The target was a LysR substrate-binding domain-containing protein from Enterobacteriaceae.

Target sequence: MRALAEVEYLFDEEILPVCSGSLLAMSDQKLSVAELLTELPLLHQSTRITGWEEWFALSGVSSPLVNNGPRFDLLSMLIAAVRSNLGVALLPRFAIQHDLDSGDMVIPCDVPIRTGNRFIMTWQEEKSDSPHLQQFREWLLAKSVVPQEM

Starting minibinder sequence: GELVDTEELILIAEGKNGKIFRFRLVLDIYEDGDTTTYRVSLYRINEDGEEELVASSEEPVPKGQEADLSITLSRDENPNAEAAIFLFRLSN

Modelled complex:
Amino acid sequence: MRALAEVEYLFDEEILPVCSGSLLAMSDQKLSVAELLTELPLLHQSTRITGWEEWFALSGVSSPLVNNGPRFDLLSMLIAAVRSNLGVALLPRFAIQHDLDSGDMVIPCDVPIRTGNRFIMTWQEEKSDSPHLQQFREWLLAKSVVPQEM
Amino acid sequence: GELVDTEELILIAEGKNGKIFRFRLVLDIYEDGDTTTYRVSLYRINEDGEEELVASSEEPVPKGQEADLSITLSRDENPNAEAAIFLFRLSN
């Protein structure tokens, strides 16, 4: 017998500037966002080479150093660099939501790039009442940062 | 530990250009006393339905505790998908 599939929206991808909470705390608290982003190293992802240019255009923030800073090939390396206080990176919200919730990472300027990518999950309807599957789904849903529209 | 359950989800990533990427997430659950070990495996599903394991991680979680488990998908391993990280806050 063919199983029916259930479908649930997860989230739309948002990319935001993120730094560690401790790096921000060590910065002069009187700095504007523009001054802060000029003083902190900007970390770049090699596969998103125009990302900071996009973000500065979107936010209206200016920086003469937009192309300066270390480049990382992997998103996981970029996240590790942020955790190690190396600078500010453009990161997907869903990848660091736990760090945001704990305060280990912070968003100095909450202007997201919305990439247009969306994530959906599906499972067999007959498994919908499985407690372990419900737990698995809830773990994934806890990372959603965009409410699903009806 | 003893495998006590396996669950799966299909993830569908849709880009703004209409490209569709399909993945299978598999959760294996092992128990050993008061510790539950969760293993999450990520498979890429290509257009003909063939699957390739692209990432796996596991984390033991003692009863009453939480742990983080992350699954990383690198662009180098799947040039048709953006790099992605899925983070799970496990609880036992």

All structures and binding outcomes described here were computed predictions, not measurements.

The first design, with isoleucine in place of binder Phe86, was predicted to be neutral. A glancing contact with target Phe119 gave way to an equally marginal one with Leu140. Although binder Arg75 gained a salt bridge to target Glu13, the starting sequence remained the parent, the design on which further edits were made.

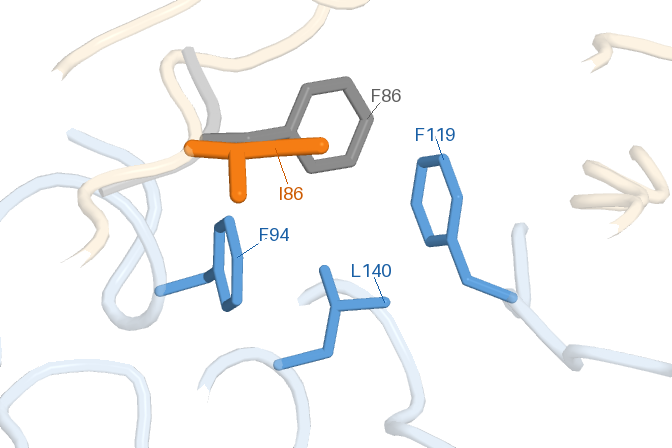
Isoleucine (orange) in place of binder Phe86 (gray), with target Phe94, Phe119 and Leu140 (blue). Each close-up shows one of several predicted models, with close polar atoms joined by dashes; the discussion ignores those that don't recur across predictions.

Aspartate in place of Leu9, isoleucine in place of Leu27 and asparagine in place of Arg75 were together strongly disfavored by the calculation. No reliable binding geometry emerged. Leu9, on the binder's first strand, had nestled among target Met121, Trp123, Leu133, Phe136 and Arg137. Burying a charge in this largely nonpolar site was plausibly costly, though the edits were not separated.

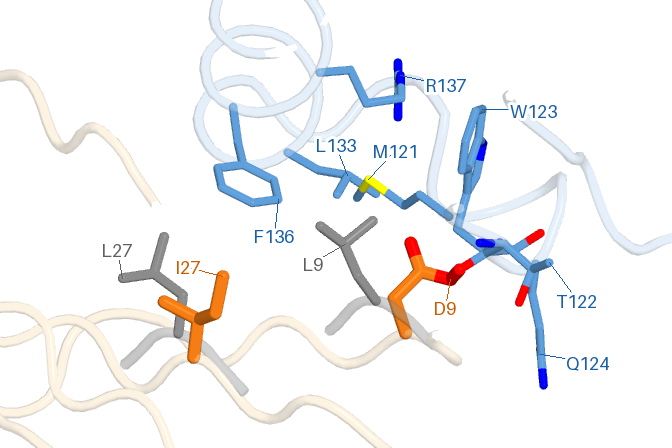
Aspartate and isoleucine in place of Leu9 and Leu27, with target residues including Met121, Trp123 and Phe136.

Phenylalanine in place of Leu9 was predicted to impair binding. The ring touched the same target residues as leucine, suggesting that size or shape mattered here as well as hydrophobicity.

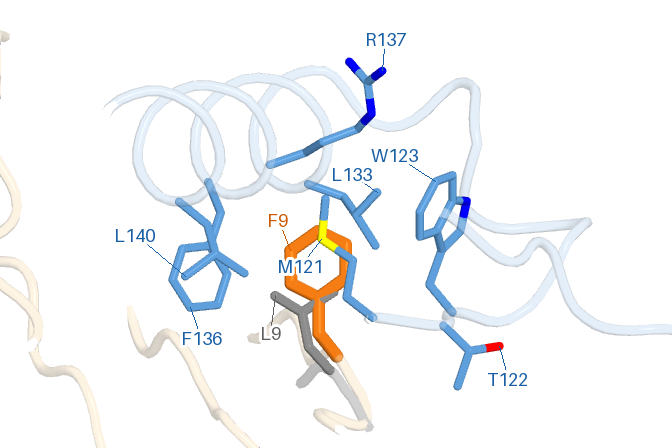
Phenylalanine in place of Leu9, with target residues including Met121, Trp123, Leu133 and Phe136.

With tyrosine in place of Glu7, threonine in place of Asp68 and glutamate in place of Arg89, predicted affinity decreased sharply. The binder could not be placed with confidence. In the parent, Glu7 had formed a salt bridge with target Lys127 and a hydrogen bond with Ser130, so losing its carboxylate was one possible cause.

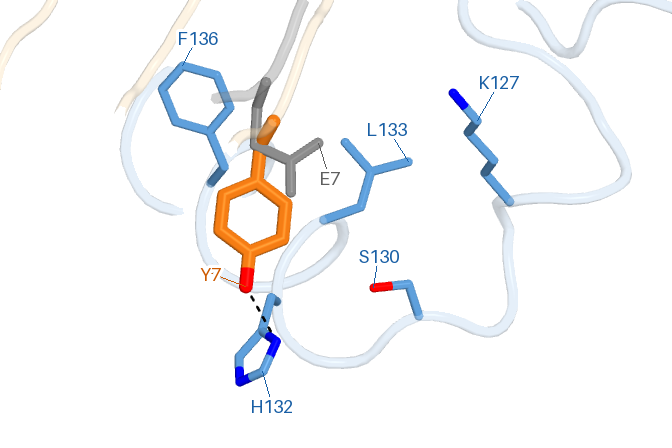
Tyrosine in place of Glu7, with target residues including Lys127, Ser130 and His132.

A design combining phenylalanine in place of Val26, leucine in place of Tyr38 and tyrosine in place of Phe86 was predicted to be deleterious. Position 26 stayed marginal and Tyr86 reached target Lys143, but binder positions 38 and 27 both lost their packing against target Trp139, which may have outweighed the gains.

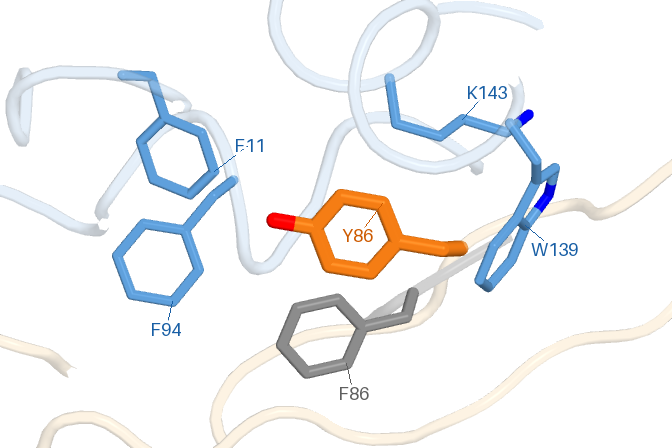
Tyrosine in place of Phe86, with target residues including Trp139 and Lys143 and the parent overlaid on the new pose.

Glutamine in place of Asp68, on the fifth strand, was disfavored by the calculation. Aspartate had only grazed target His98, and glutamine only grazed Gln148, so the local contacts explained little. Elsewhere, binder Leu27 again lost contact with target Trp139.

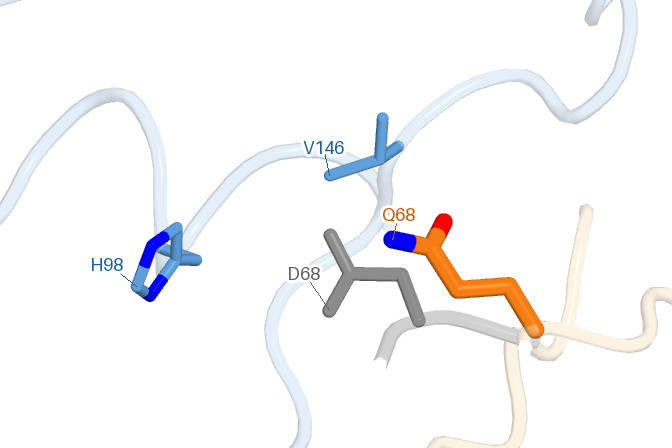
Glutamine in place of Asp68, with target His98 and Val146.

Isoleucine in place of Thr72, on the same strand, was predicted to improve binding, and this design became the parent. The contacts did not explain the gain: threonine had brushed target Ser76, and isoleucine made no persistent contact.

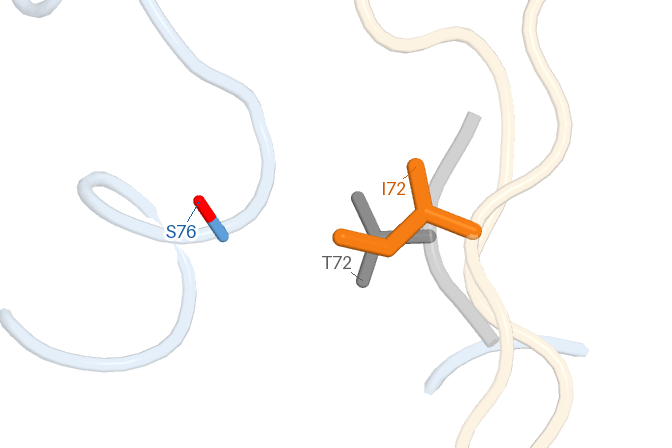
Isoleucine in place of Thr72, with target Ser76.

Arginine in place of Glu7, methionine in place of Ile12 and leucine in place of Phe86 were jointly predicted to be highly deleterious. The modelled complex was unreliable. Ile12 had made a backbone hydrogen bond to target Ile120, and Phe86 had rested against target Phe119. Arginine put a positive charge where Glu7 had paired with target Lys127, a likely but unisolated contributor.

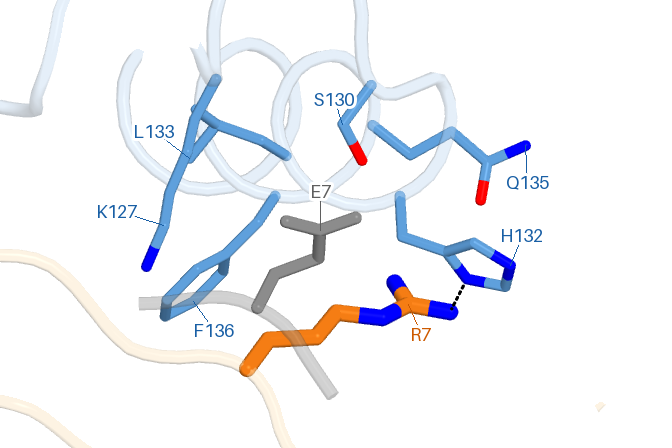
Arginine in place of Glu7, with target residues including Lys127, Ser130 and His132.

Predicted affinity increased with methionine in place of Gly15, alanine in place of Lys16 and valine in place of Ile85, and all three were carried forward. At the end of the first strand, Met15 packed against target Asn117, which glycine had scarcely reached. Ala16 preserved the contact with target Gly116 and the backbone hydrogen bond to Asn117, while position 85 moved from target Ser76 to Ala95. No single edit could be credited.

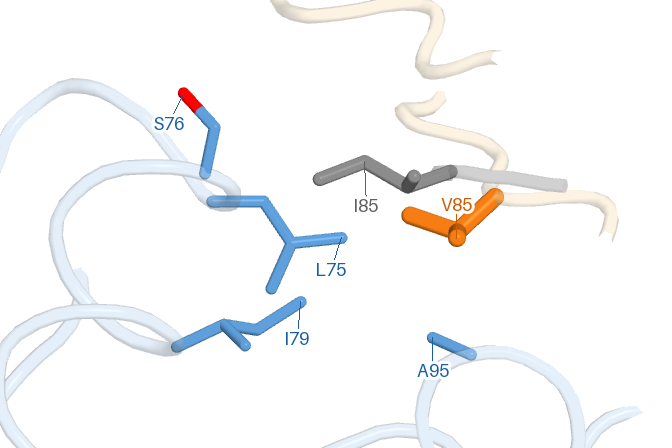
Valine in place of Ile85, with target Leu75, Ser76, Ile79 and Ala95.

Aspartate in place of Glu7, histidine in place of Leu25 and asparagine in place of Leu90 were predicted to impair binding severely. Asp7 kept its bonds to target Lys127 and Ser130 but no longer packed against His132. His25 retained target Phe136 but lost Leu140, and Asn90 traded packing on target Trp139 for a hydrogen bond to Gln135. The binder shifted, and its Leu27 and Tyr38 also left Trp139. Poorer coverage of this nonpolar helical face probably contributed.

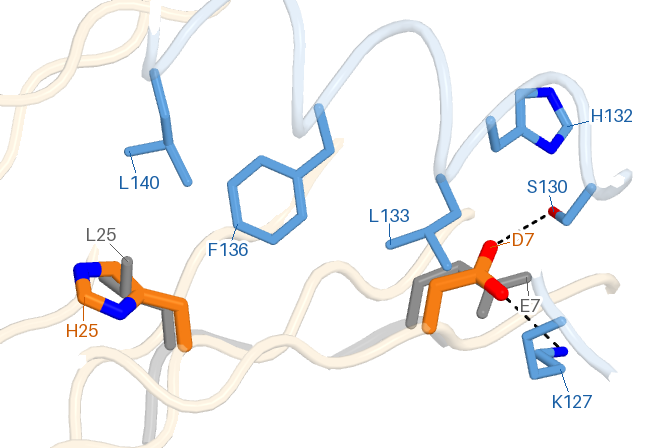
Aspartate and histidine in place of Glu7 and Leu25, with target residues including Lys127, Phe136 and Leu140.

Aspartate in place of Pro79 together with lysine in place of Leu90 was favored by the calculation and gave the new parent. Neither new residue touched the target consistently, although Leu90 had lain against Trp139. The binder repositioned: its Ala67 gained packing and a backbone hydrogen bond with target Trp139, and its Asp68 formed a salt bridge with target Lys143, while its Phe88 left target Phe136 and Trp139. The benefit may therefore have been indirect, arising from closer engagement of the fifth strand.

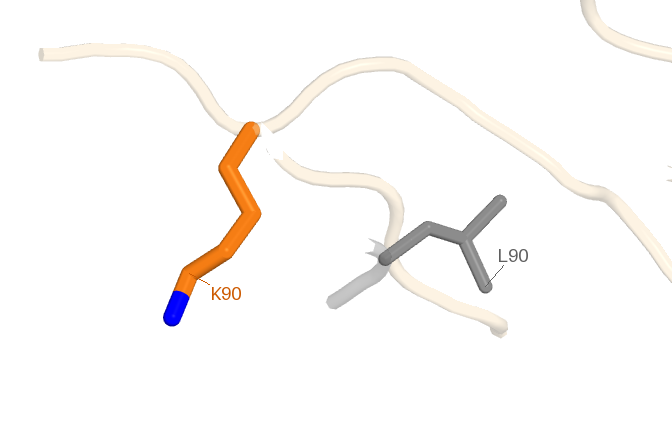
Lysine in place of Leu90, with the parent overlaid on the new pose and no target residue near enough to draw.

With glutamine in place of Asp5, predicted affinity decreased greatly. Glutamine still lay against target His132 but lost the hydrogen bond to it, and the nearby salt bridge from binder Glu7 to target Lys127 disappeared. The short acidic side chain may have anchored this end of the first strand.

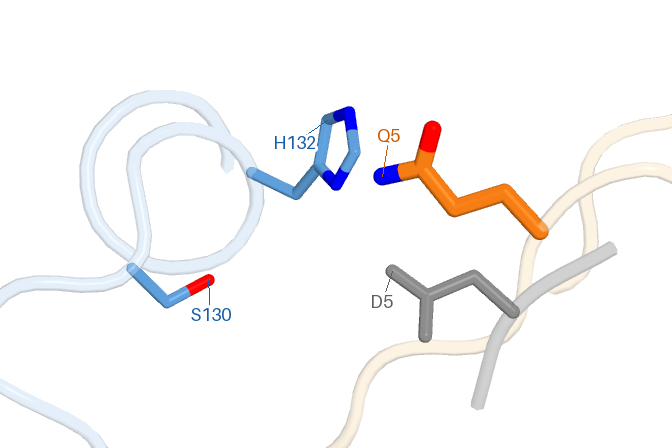
Glutamine in place of Asp5, with target Ser130 and His132.

The calculation strongly disfavored tryptophan in place of Leu9, combined with leucine in place of Tyr38 and glutamate in place of Asp68. In a shifted pose, Trp9 lacked leucine's contacts with target Trp123 and Arg137, consistent with a site unsuited to large rings. Position 38 lost target Gln135 and Trp139, and Glu68 lost the salt bridge to target Lys143 despite keeping the charge. Any of these losses could have mattered.

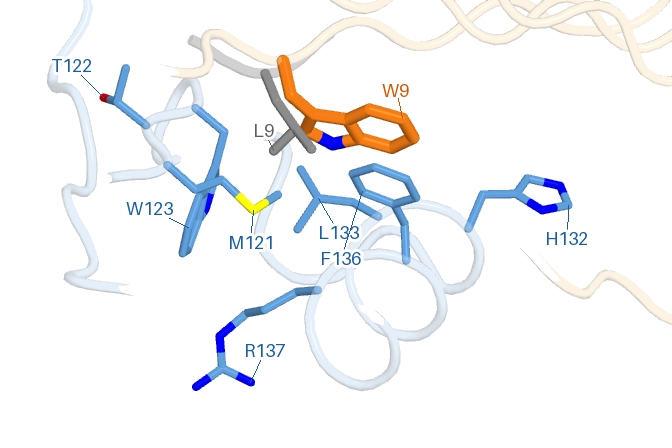
Tryptophan in place of Leu9, with target residues including Met121, Trp123, Phe136 and Arg137.

Aspartate in place of Glu14 and valine in place of Ile29 were together predicted to be neutral, and were not retained. Asp14 lost packing against target Arg118 but kept the backbone hydrogen bond, and Val29 still reached target His132. The surviving contacts apparently sufficed.

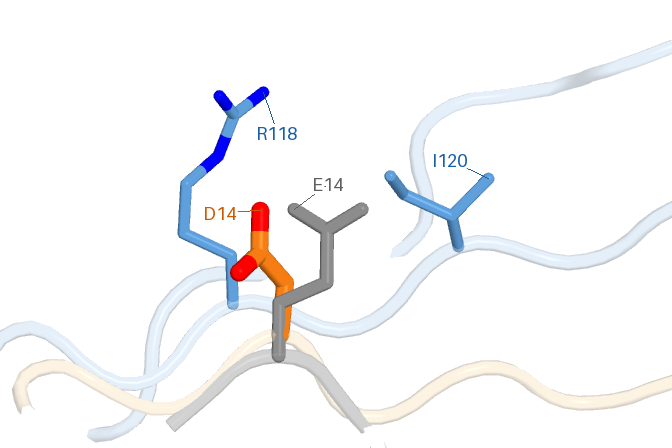
Aspartate in place of Glu14, with target Arg118 and Ile120.

Leucine in place of Ile71 was predicted to be deleterious. Packing moved from target Phe94 to Phe119, while binder Ile72 lost target Ser76 and binder Glu82 lost contacts with target Leu74 and Leu75. Isoleucine's branching near the backbone, which suits strands, may have helped position this region.

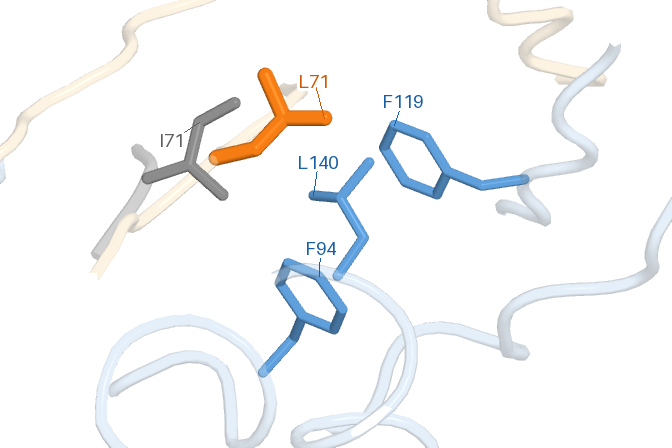
Leucine in place of Ile71, with target Phe94, Phe119 and Leu140.

Tyrosine in place of Glu77, in a binder loop, was predicted to impair binding markedly. Glutamate had only skimmed target Thr47, and tyrosine found no stable partner. The pose changed, however, and binder Leu27 and Ala67 both lost target Trp139, suggesting an indirect cost.

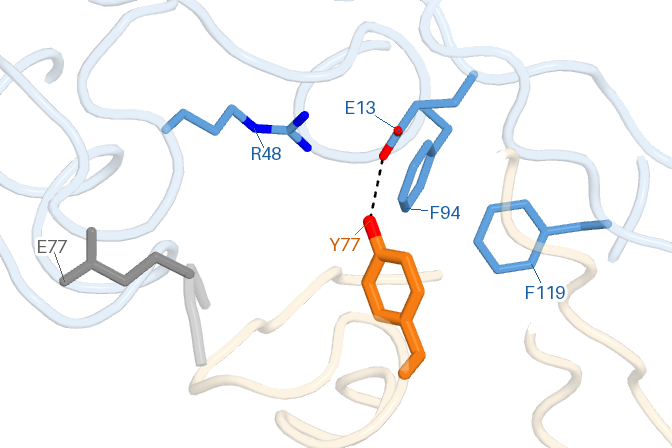
Tyrosine in place of Glu77, with target Glu13, Arg48, Phe94 and Phe119 and the parent overlaid on the new pose.

The best design overall carried Met15, Ala16, Ile72, Asp79, Val85 and Lys90. The calculation strongly favored it over the starting sequence, and its interface was modelled with confidence.

Final sequence: GELVDTEELILIAEMANGKIFRFRLVLDIYEDGDTTTYRVSLYRINEDGEEELVASSEEPVPKGQEADLSIILSRDENDNAEAAVFLFRKSN

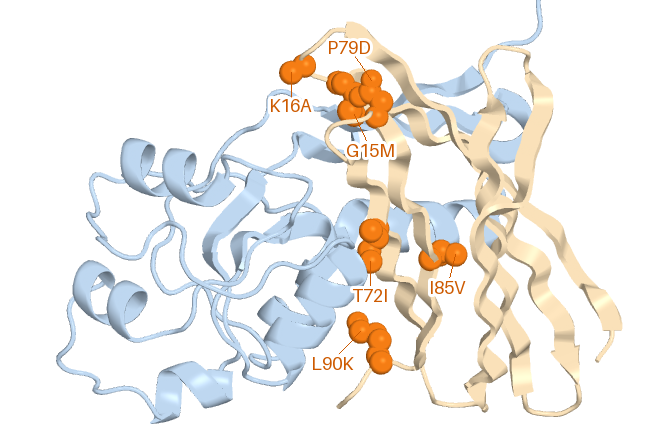
The final complex, with the target in pale blue, the binder in pale orange and side chains differing from the start as orange spheres.

Taken together, the predictions favored a binder whose first strand paired with target Thr122, Ile120 and Arg118 through the backbone of positions 10, 12 and 14. On that strand they favored aspartate at 5 for target His132, glutamate at 7 for target Lys127 and Ser130, and leucine at 9 for the neighboring hydrophobic site. Binder Leu25, Leu27, Tyr38, Val40 and Leu69 supplied nonpolar or aromatic cover for the target's Phe136, Trp139 and Leu140. On the fifth strand, the preferred pose set Ala67 against target Trp139, Asp68 against target Lys143, Ile71 against target Phe94, and Ile72 against target Leu75, Ser76 and Ile79.

Single edits argued against glutamine at binder positions 5 or 68, phenylalanine at 9, leucine at 71 and tyrosine at 77. Combined edits argued, less specifically, against replacing Glu7 or Tyr38, placing a charge or tryptophan at 9, and making position 25 polar. Designs that separated binder Leu27 from target Trp139 were consistently disfavored by the calculation.